Scientist: A lone phenylalanine sits among the leucines and polar residues of this site on a Hymenobacter STAS/SEC14 domain-containing protein.

The target is: MDLIAYRPQYRIYLHTAGNHIVYERLEEMTLATELPHYVADIERALKLVKPGFTVLSDLRRTLGPNLHMLPVFRQVRQMLQASGVGLVVEVHPPSASVPKFMQQVRAQSEEIPTYIFTDRNEADAFLQQFWAQQPS

The starting 68-residue minibinder is: HLDMDAAELEFAIDLLGAMVEDLRAMAREIRRDGGSGKQLRRYRIALALYKMNLRIYRDAKARWEARQ

Predicted starting complex, target first:
Amino acid sequence: MDLIAYRPQYRIYLHTAGNHIVYERLEEMTLATELPHYVADIERALKLVKPGFTVLSDLRRTLGPNLHMLPVFRQVRQMLQASGVGLVVEVHPPSASVPKFMQQVRAQSEEIPTYIFTDRNEADAFLQQFWAQQPS
Amino acid sequence: HLDMDAAELEFAIDLLGAMVEDLRAMAREIRRDGGSGKQLRRYRIALALYKMNLRIYRDAKARWEARQ
């Protein structure tokens, strides 16, 4: 497992053997509305995966960013699609705002198979089932 | 954000309202669990900012509706 990025607001890990990216939010709340390195960090991870890769977005530690970040998160989903993402799994906090925000992030990229959980263990189990069904 | 249509304003209001709810719930948990004054101050500042933005978007929606 390779660390691609380590920022105050998030970490990105790559499991090269599994063709799998893990995005973990680290900050429960941010007053800053900018993630100046996020697009570049995702670009670096995407250069190291193959089409059919999977993404786990662990959002349990966030209350979500401001509205003006919506285009940036939509941009990142478009980058995943262009790189041939096979599956995205999101783990949501017990939150009123995060599901609403993420629904709008996903609205312009509905082709990407995306599954939503509130339990990380259930998300991990789902990913294991997905990988077991893939041709080796 | 003065260029937003009614649907965009409605989404912004709904999301900001949900963020205010989340911040209120988190502040209550911190207070109940004996959290630090610095941590509570961060949440109070964020809450004030999101409430102010919510008022701005509600006012913008009212102006948009008045023009129709």

Colleague: Every structure and binding change here comes from computation, not measurement. The binder's first helix lies against target Leu67, Ser95 to Ser97, Lys100 and Phe101, while its second reaches Glu27, Leu63 and Leu67.

Scientist: Is the binder mutation Asp14→Leu better, worse or the same for binding?

Colleague: Worse, by prediction. Leucine on the first helix still touches target Lys100 but cannot keep aspartate's salt bridge, a likely cost. Binder Phe11 also loses target Leu67.

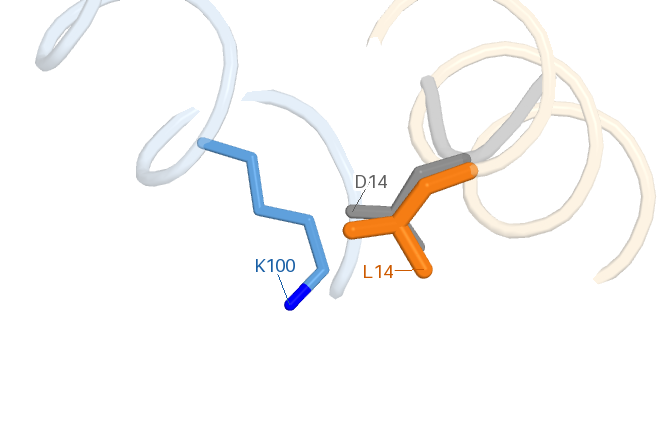
Asp14→Leu beside Lys100, with the old side chain gray, the new one orange and target residues blue. The close-ups each come from a single predicted structure, whose polar contacts are dashed; the text goes by what most predictions agree on, which may be fewer bonds.

Scientist: Does Asp22→Val favour binding?

Colleague: It strongly disfavours predicted binding. Asp22 hydrogen-bonds to target Ser95 and Ser97 and the backbone of Ala96 and Ser97. Valine's side chain cannot, which may explain why no reliable pose emerges.

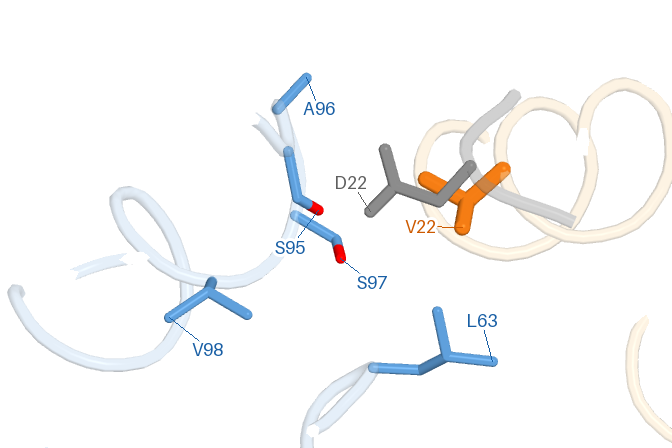
Asp22→Val near target Leu63, Ser95, Ala96 and Ser97.

Scientist: Is Asp14→Thr/Leu15→Thr tighter or looser?

Colleague: Much looser, as modelled, with no dependable placement. Leu15 lay against target Leu67, Ser97 and Phe101. The threonines remove both hydrophobic bulk and the charge facing target Lys100, so either could be responsible.

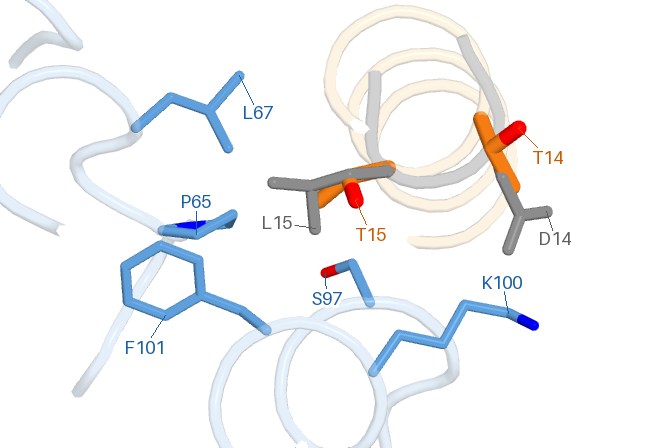
Asp14→Thr/Leu15→Thr near target Leu67, Lys100 and Phe101.

Scientist: Is Asp22→Trp worth pursuing?

Colleague: No, predicted binding is far worse and the pose uncertain. A large ring does no better than valine, suggesting that the target's serines need a hydrogen-bond acceptor here.

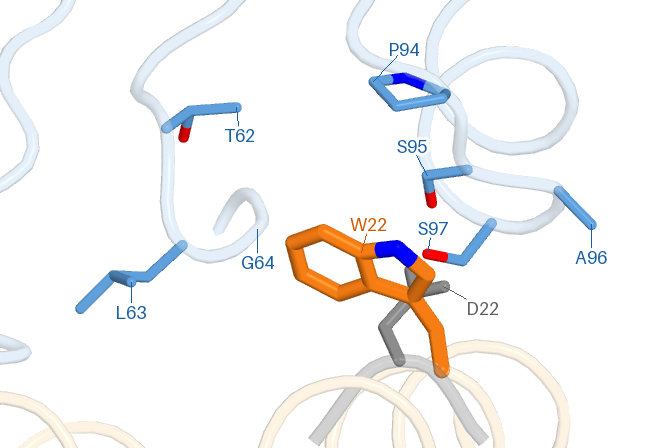
Asp22→Trp near target Leu63, Ser95 and Ser97.

Scientist: How does Ala18→Tyr/Ile45→Glu compare?

Colleague: It is predicted to bind worse. Tyr18 keeps alanine's contacts with target Ala96, Ser97 and Lys100, but binder Asp14 loses its salt bridge, perhaps through crowding. Position 45, on the second helix, has no stable contact either way, though it could contribute.

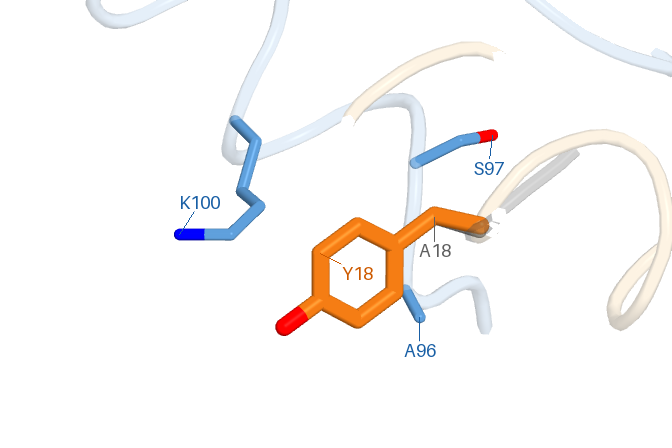
Ala18→Tyr near target Ala96, Ser97 and Lys100.

Scientist: Does Asp14→Pro/Asp22→Glu help or hinder?

Colleague: It hinders computed binding, so the starting design stays. Glu22 preserves aspartate's hydrogen bonds, but Pro14 loses target Lys100 and binder Ala18 loses its contacts. Proline may distort the helix, although the longer acid could also matter.

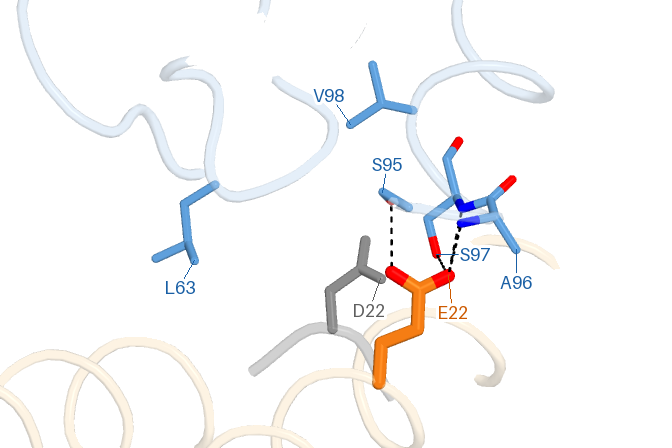
Asp22→Glu near target Ser95, Ala96 and Ser97.

Scientist: Does Phe11→His/Met19→Ser/Arg42→Ile tighten or loosen binding?

Colleague: It tightens predicted binding and becomes the best design so far. His11 hydrogen-bonds to target Gln104, and Ser19 to target Ser97. Ile42 trades a salt bridge with target Glu27 for contact with Glu28, while binder Tyr50 gains a bond to target Pro65's backbone. No single mutation can take the credit.

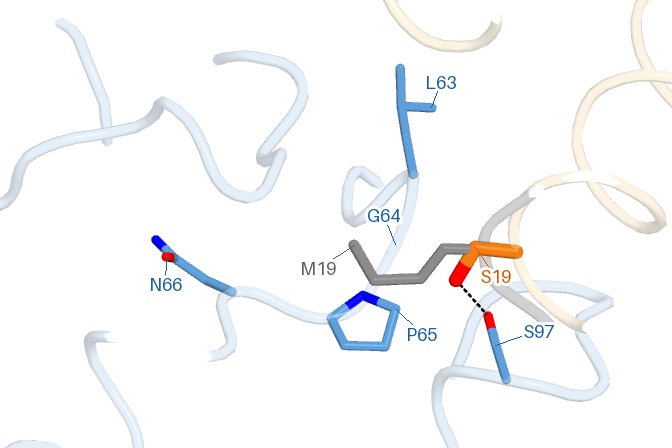
Met19→Ser near target Gly64, Pro65 and Ser97.

Scientist: Is His11→Trp worth adding?

Colleague: Yes, modelled binding improves, and it carries forward. Tryptophan gives up the hydrogen bond to target Gln104 but still touches it and reaches Leu70 and Phe101. The broader ring probably covers this hydrophobic patch better.

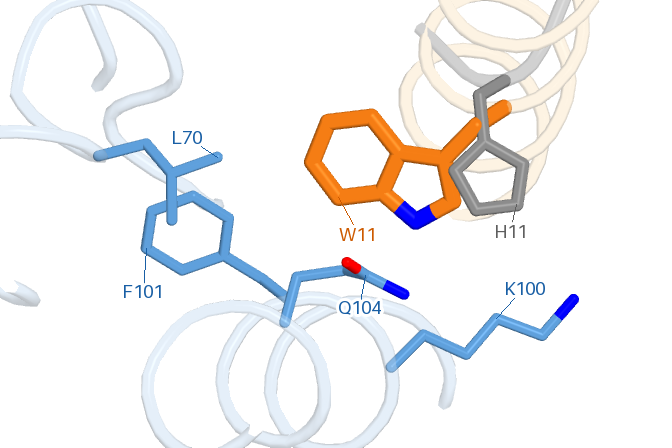
His11→Trp near target Leu70, Phe101 and Gln104.

Scientist: Is Ala18→Ser better or worse than the best design so far?

Colleague: About the same in prediction, so alanine stays. Serine keeps contact with target Ser97 and adds a hydrogen bond to Lys100, which may merely replace one with water.

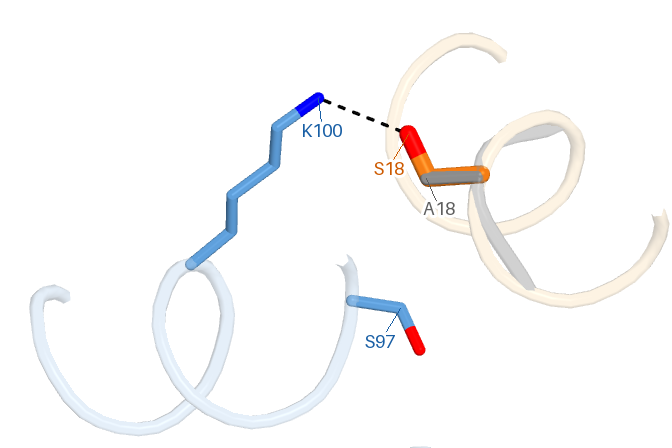
Ala18→Ser beside target Ser97 and Lys100.

Scientist: Does His1→Asn/Leu16→Ile/Tyr50→Asp favour binding?

Colleague: It heavily disfavours modelled binding. Tyr50 lay against target Thr30, Leu31, Gly64 and Pro65, with backbone hydrogen bonds, and aspartate keeps none of this. That seems the likeliest cause, since position 16 retains target Leu67 and position 1 stays free, though binder Ser19 also loses its hydrogen bond.

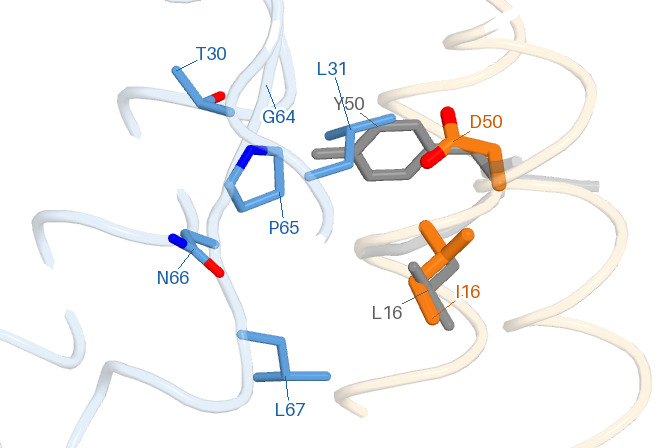
Leu16→Ile/Tyr50→Asp near target Leu31, Gly64, Pro65 and Leu67.

Scientist: Is His1→Glu/Ser19→Met/Tyr43→Phe tighter or looser?

Colleague: Far looser, by prediction. Met19 replaces the hydrogen bond to target Ser97 with packing against Gly64 and Ser97, and may displace binder Tyr50, which loses Gly64 and its bond to Pro65. Phe43 also loses target Leu63, so the cause is unresolved. Position 1 remains unengaged.

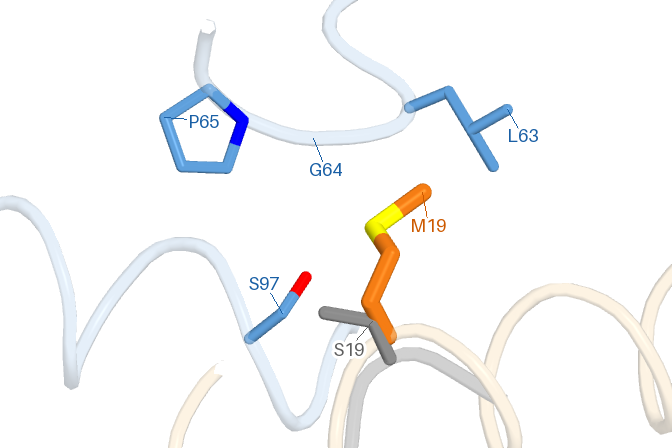
Ser19→Met near target Leu63, Gly64 and Ser97.

Scientist: Is Glu29→Arg worth pursuing?

Colleague: Not for binding, which is predicted to stay about level. Neither side chain at this first-helix position holds onto the target, which probably makes the charge reversal harmless.

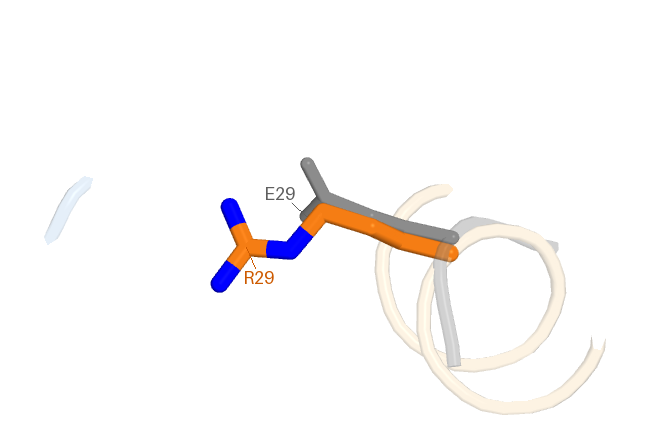
Glu29→Arg, with no target residue near enough to draw.

Scientist: How does Leu15→Asp compare?

Colleague: Far worse in computed binding, with no trustworthy pose. Leucine nestles among target Pro65, Leu67, Ser97, Lys100 and Phe101. Burying a charge there is probably costly, and the earlier threonine design also fits a need for hydrophobic bulk.

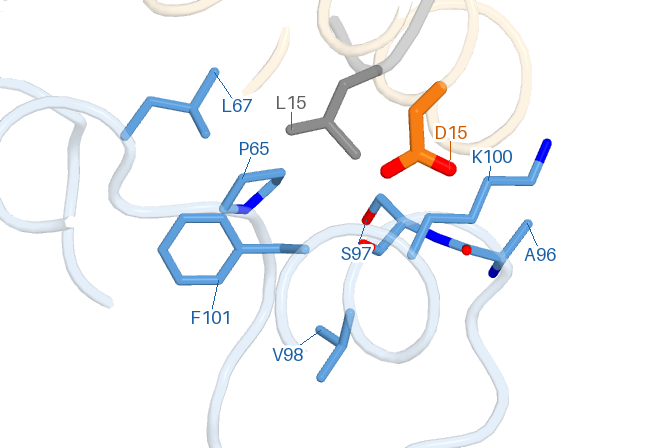
Leu15→Asp near target Pro65, Leu67 and Phe101.

Scientist: Does Ser19→Met/Ile42→Asp help or hinder?

Colleague: It greatly hinders predicted binding. Met19 again forfeits the bond to target Ser97, and binder Tyr50 loses backbone bonds to target Leu31 and Gly64. Asp42 drops a faint contact with target Leu63. Methionine looks suspect, but it never changes alone.

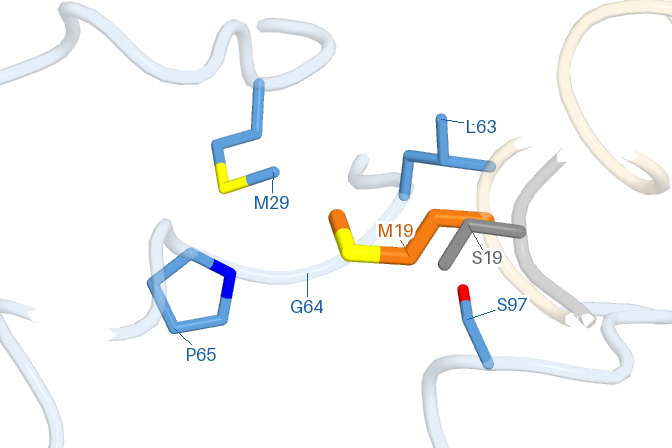
Ser19→Met near target Gly64, Pro65 and Ser97.

Scientist: Is Met4→Leu/Ile13→Arg tighter or looser?

Colleague: Much tighter, as modelled, and both carry forward. Leu4, in the opening loop, only grazes target Leu70, and Arg13, like both old residues, has no lasting contact, so their own contacts don't explain it. The pose shifts, however: binder Leu2 meets target Leu67 and Pro71, and binder Glu8 pairs with target Arg74. Binder Leu16 and Leu23 lose contacts, and Ser19 its hydrogen bond.

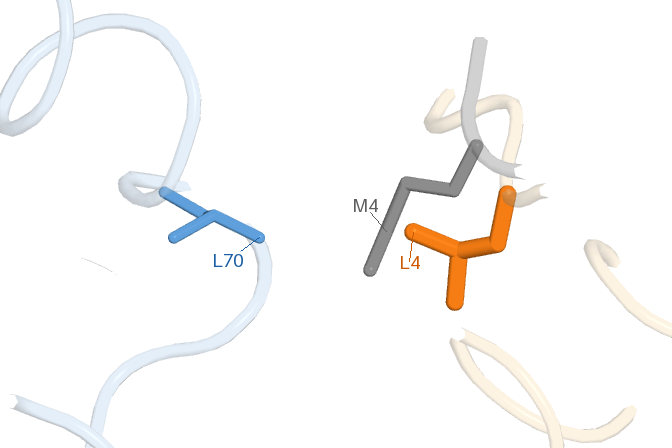
Met4→Leu near target Leu70, with the old binder laid onto the new pose.

Scientist: Is Glu8→Thr/Ala46→Met worth keeping?

Colleague: Not for binding, as the prediction hardly moves. Thr8 loses the salt bridge to target Arg74, while Met46 rests more fully on target Leu63. The effects may cancel, or both may be small.

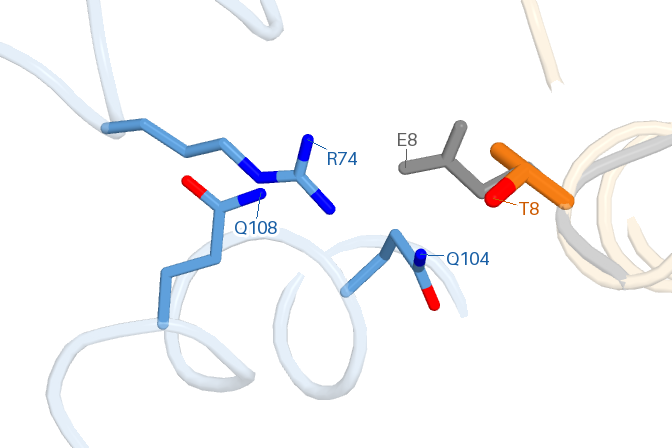
Glu8→Thr near target Arg74, Gln104 and Gln108.

Scientist: Is Trp11→Phe/Ser19→Gln/Ile42→Glu better, worse or the same?

Colleague: About the same by prediction, so it isn't kept. Phe11 retains target Lys100, Phe101 and Gln104 but loses Leu67, Leu70 and a backbone bond. Gln19 settles against target Pro65, perhaps compensating. Glu42 still touches target Leu63 despite the like charge of nearby Glu27.

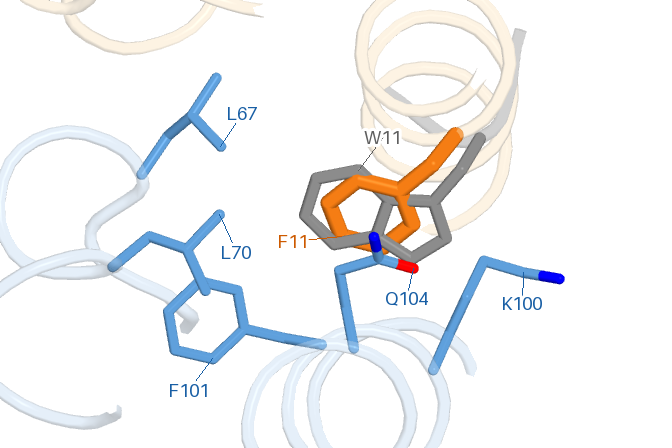
Trp11→Phe near target Leu67, Leu70, Phe101 and Gln104.

Scientist: Does Glu21→Lys/Ile56→Met favour or disfavour binding?

Colleague: Neither, as computed, and it is left out. Position 21 only brushes target Ala96 with either charge. Met56 keeps target His68 but loses Leu67, apparently at little cost.

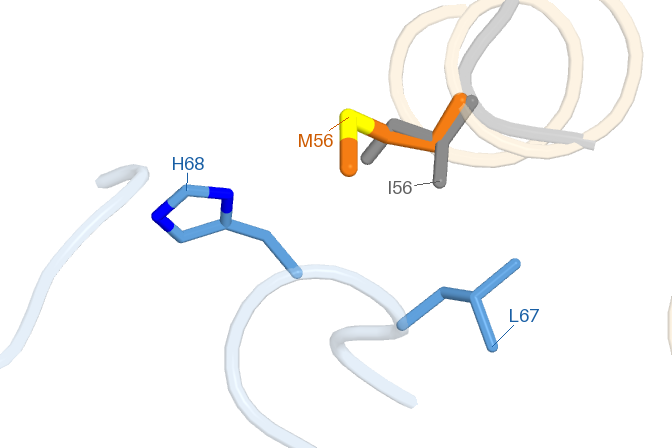
Ile56→Met beside target Leu67 and His68.

Scientist: Which design is best overall?

Colleague: The one carrying Met4→Leu/Phe11→Trp/Ile13→Arg/Met19→Ser/Arg42→Ile, predicted to bind far better than the start, with a confidently modelled interface.

Its sequence is: HLDLDAAELEWARDLLGASVEDLRAMAREIRRDGGSGKQLRIYRIALALYKMNLRIYRDAKARWEARQ

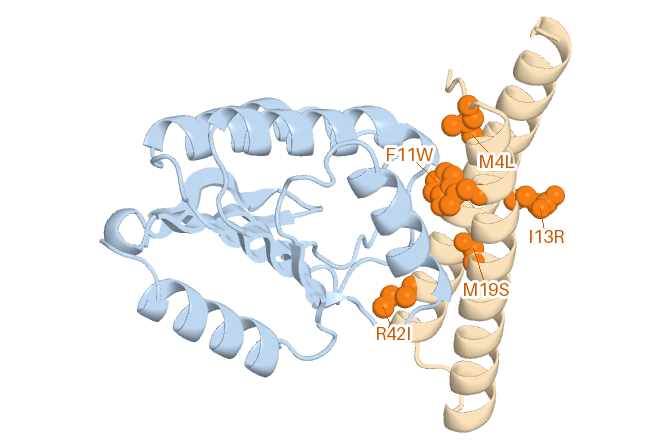
The final complex, with the target pale blue, the binder pale orange and side chains that differ from the start as orange spheres.

Scientist: What does this target want from a binder?

Colleague: The predictions favour a first helix with an acid at 22 for target Ser95 to Ser97, leucine at 15 against target Leu67 and Phe101, and an aromatic at 11, where tryptophan beats histidine. They lean towards aspartate at 14, a small residue at 18, a polar one at 19, and Leu4 together with Arg13. On the second helix, hydrophobic residues at 42, 45 and 49 cover target Leu63 and Met29 to Leu31, while binder Asn53 bonds to the target backbone.

They argue against hydrophobic residues at 22 and aspartate at 15. Proline at 14, methionine at 19 and aspartate at 50 also look risky, though that evidence comes only from combined mutations.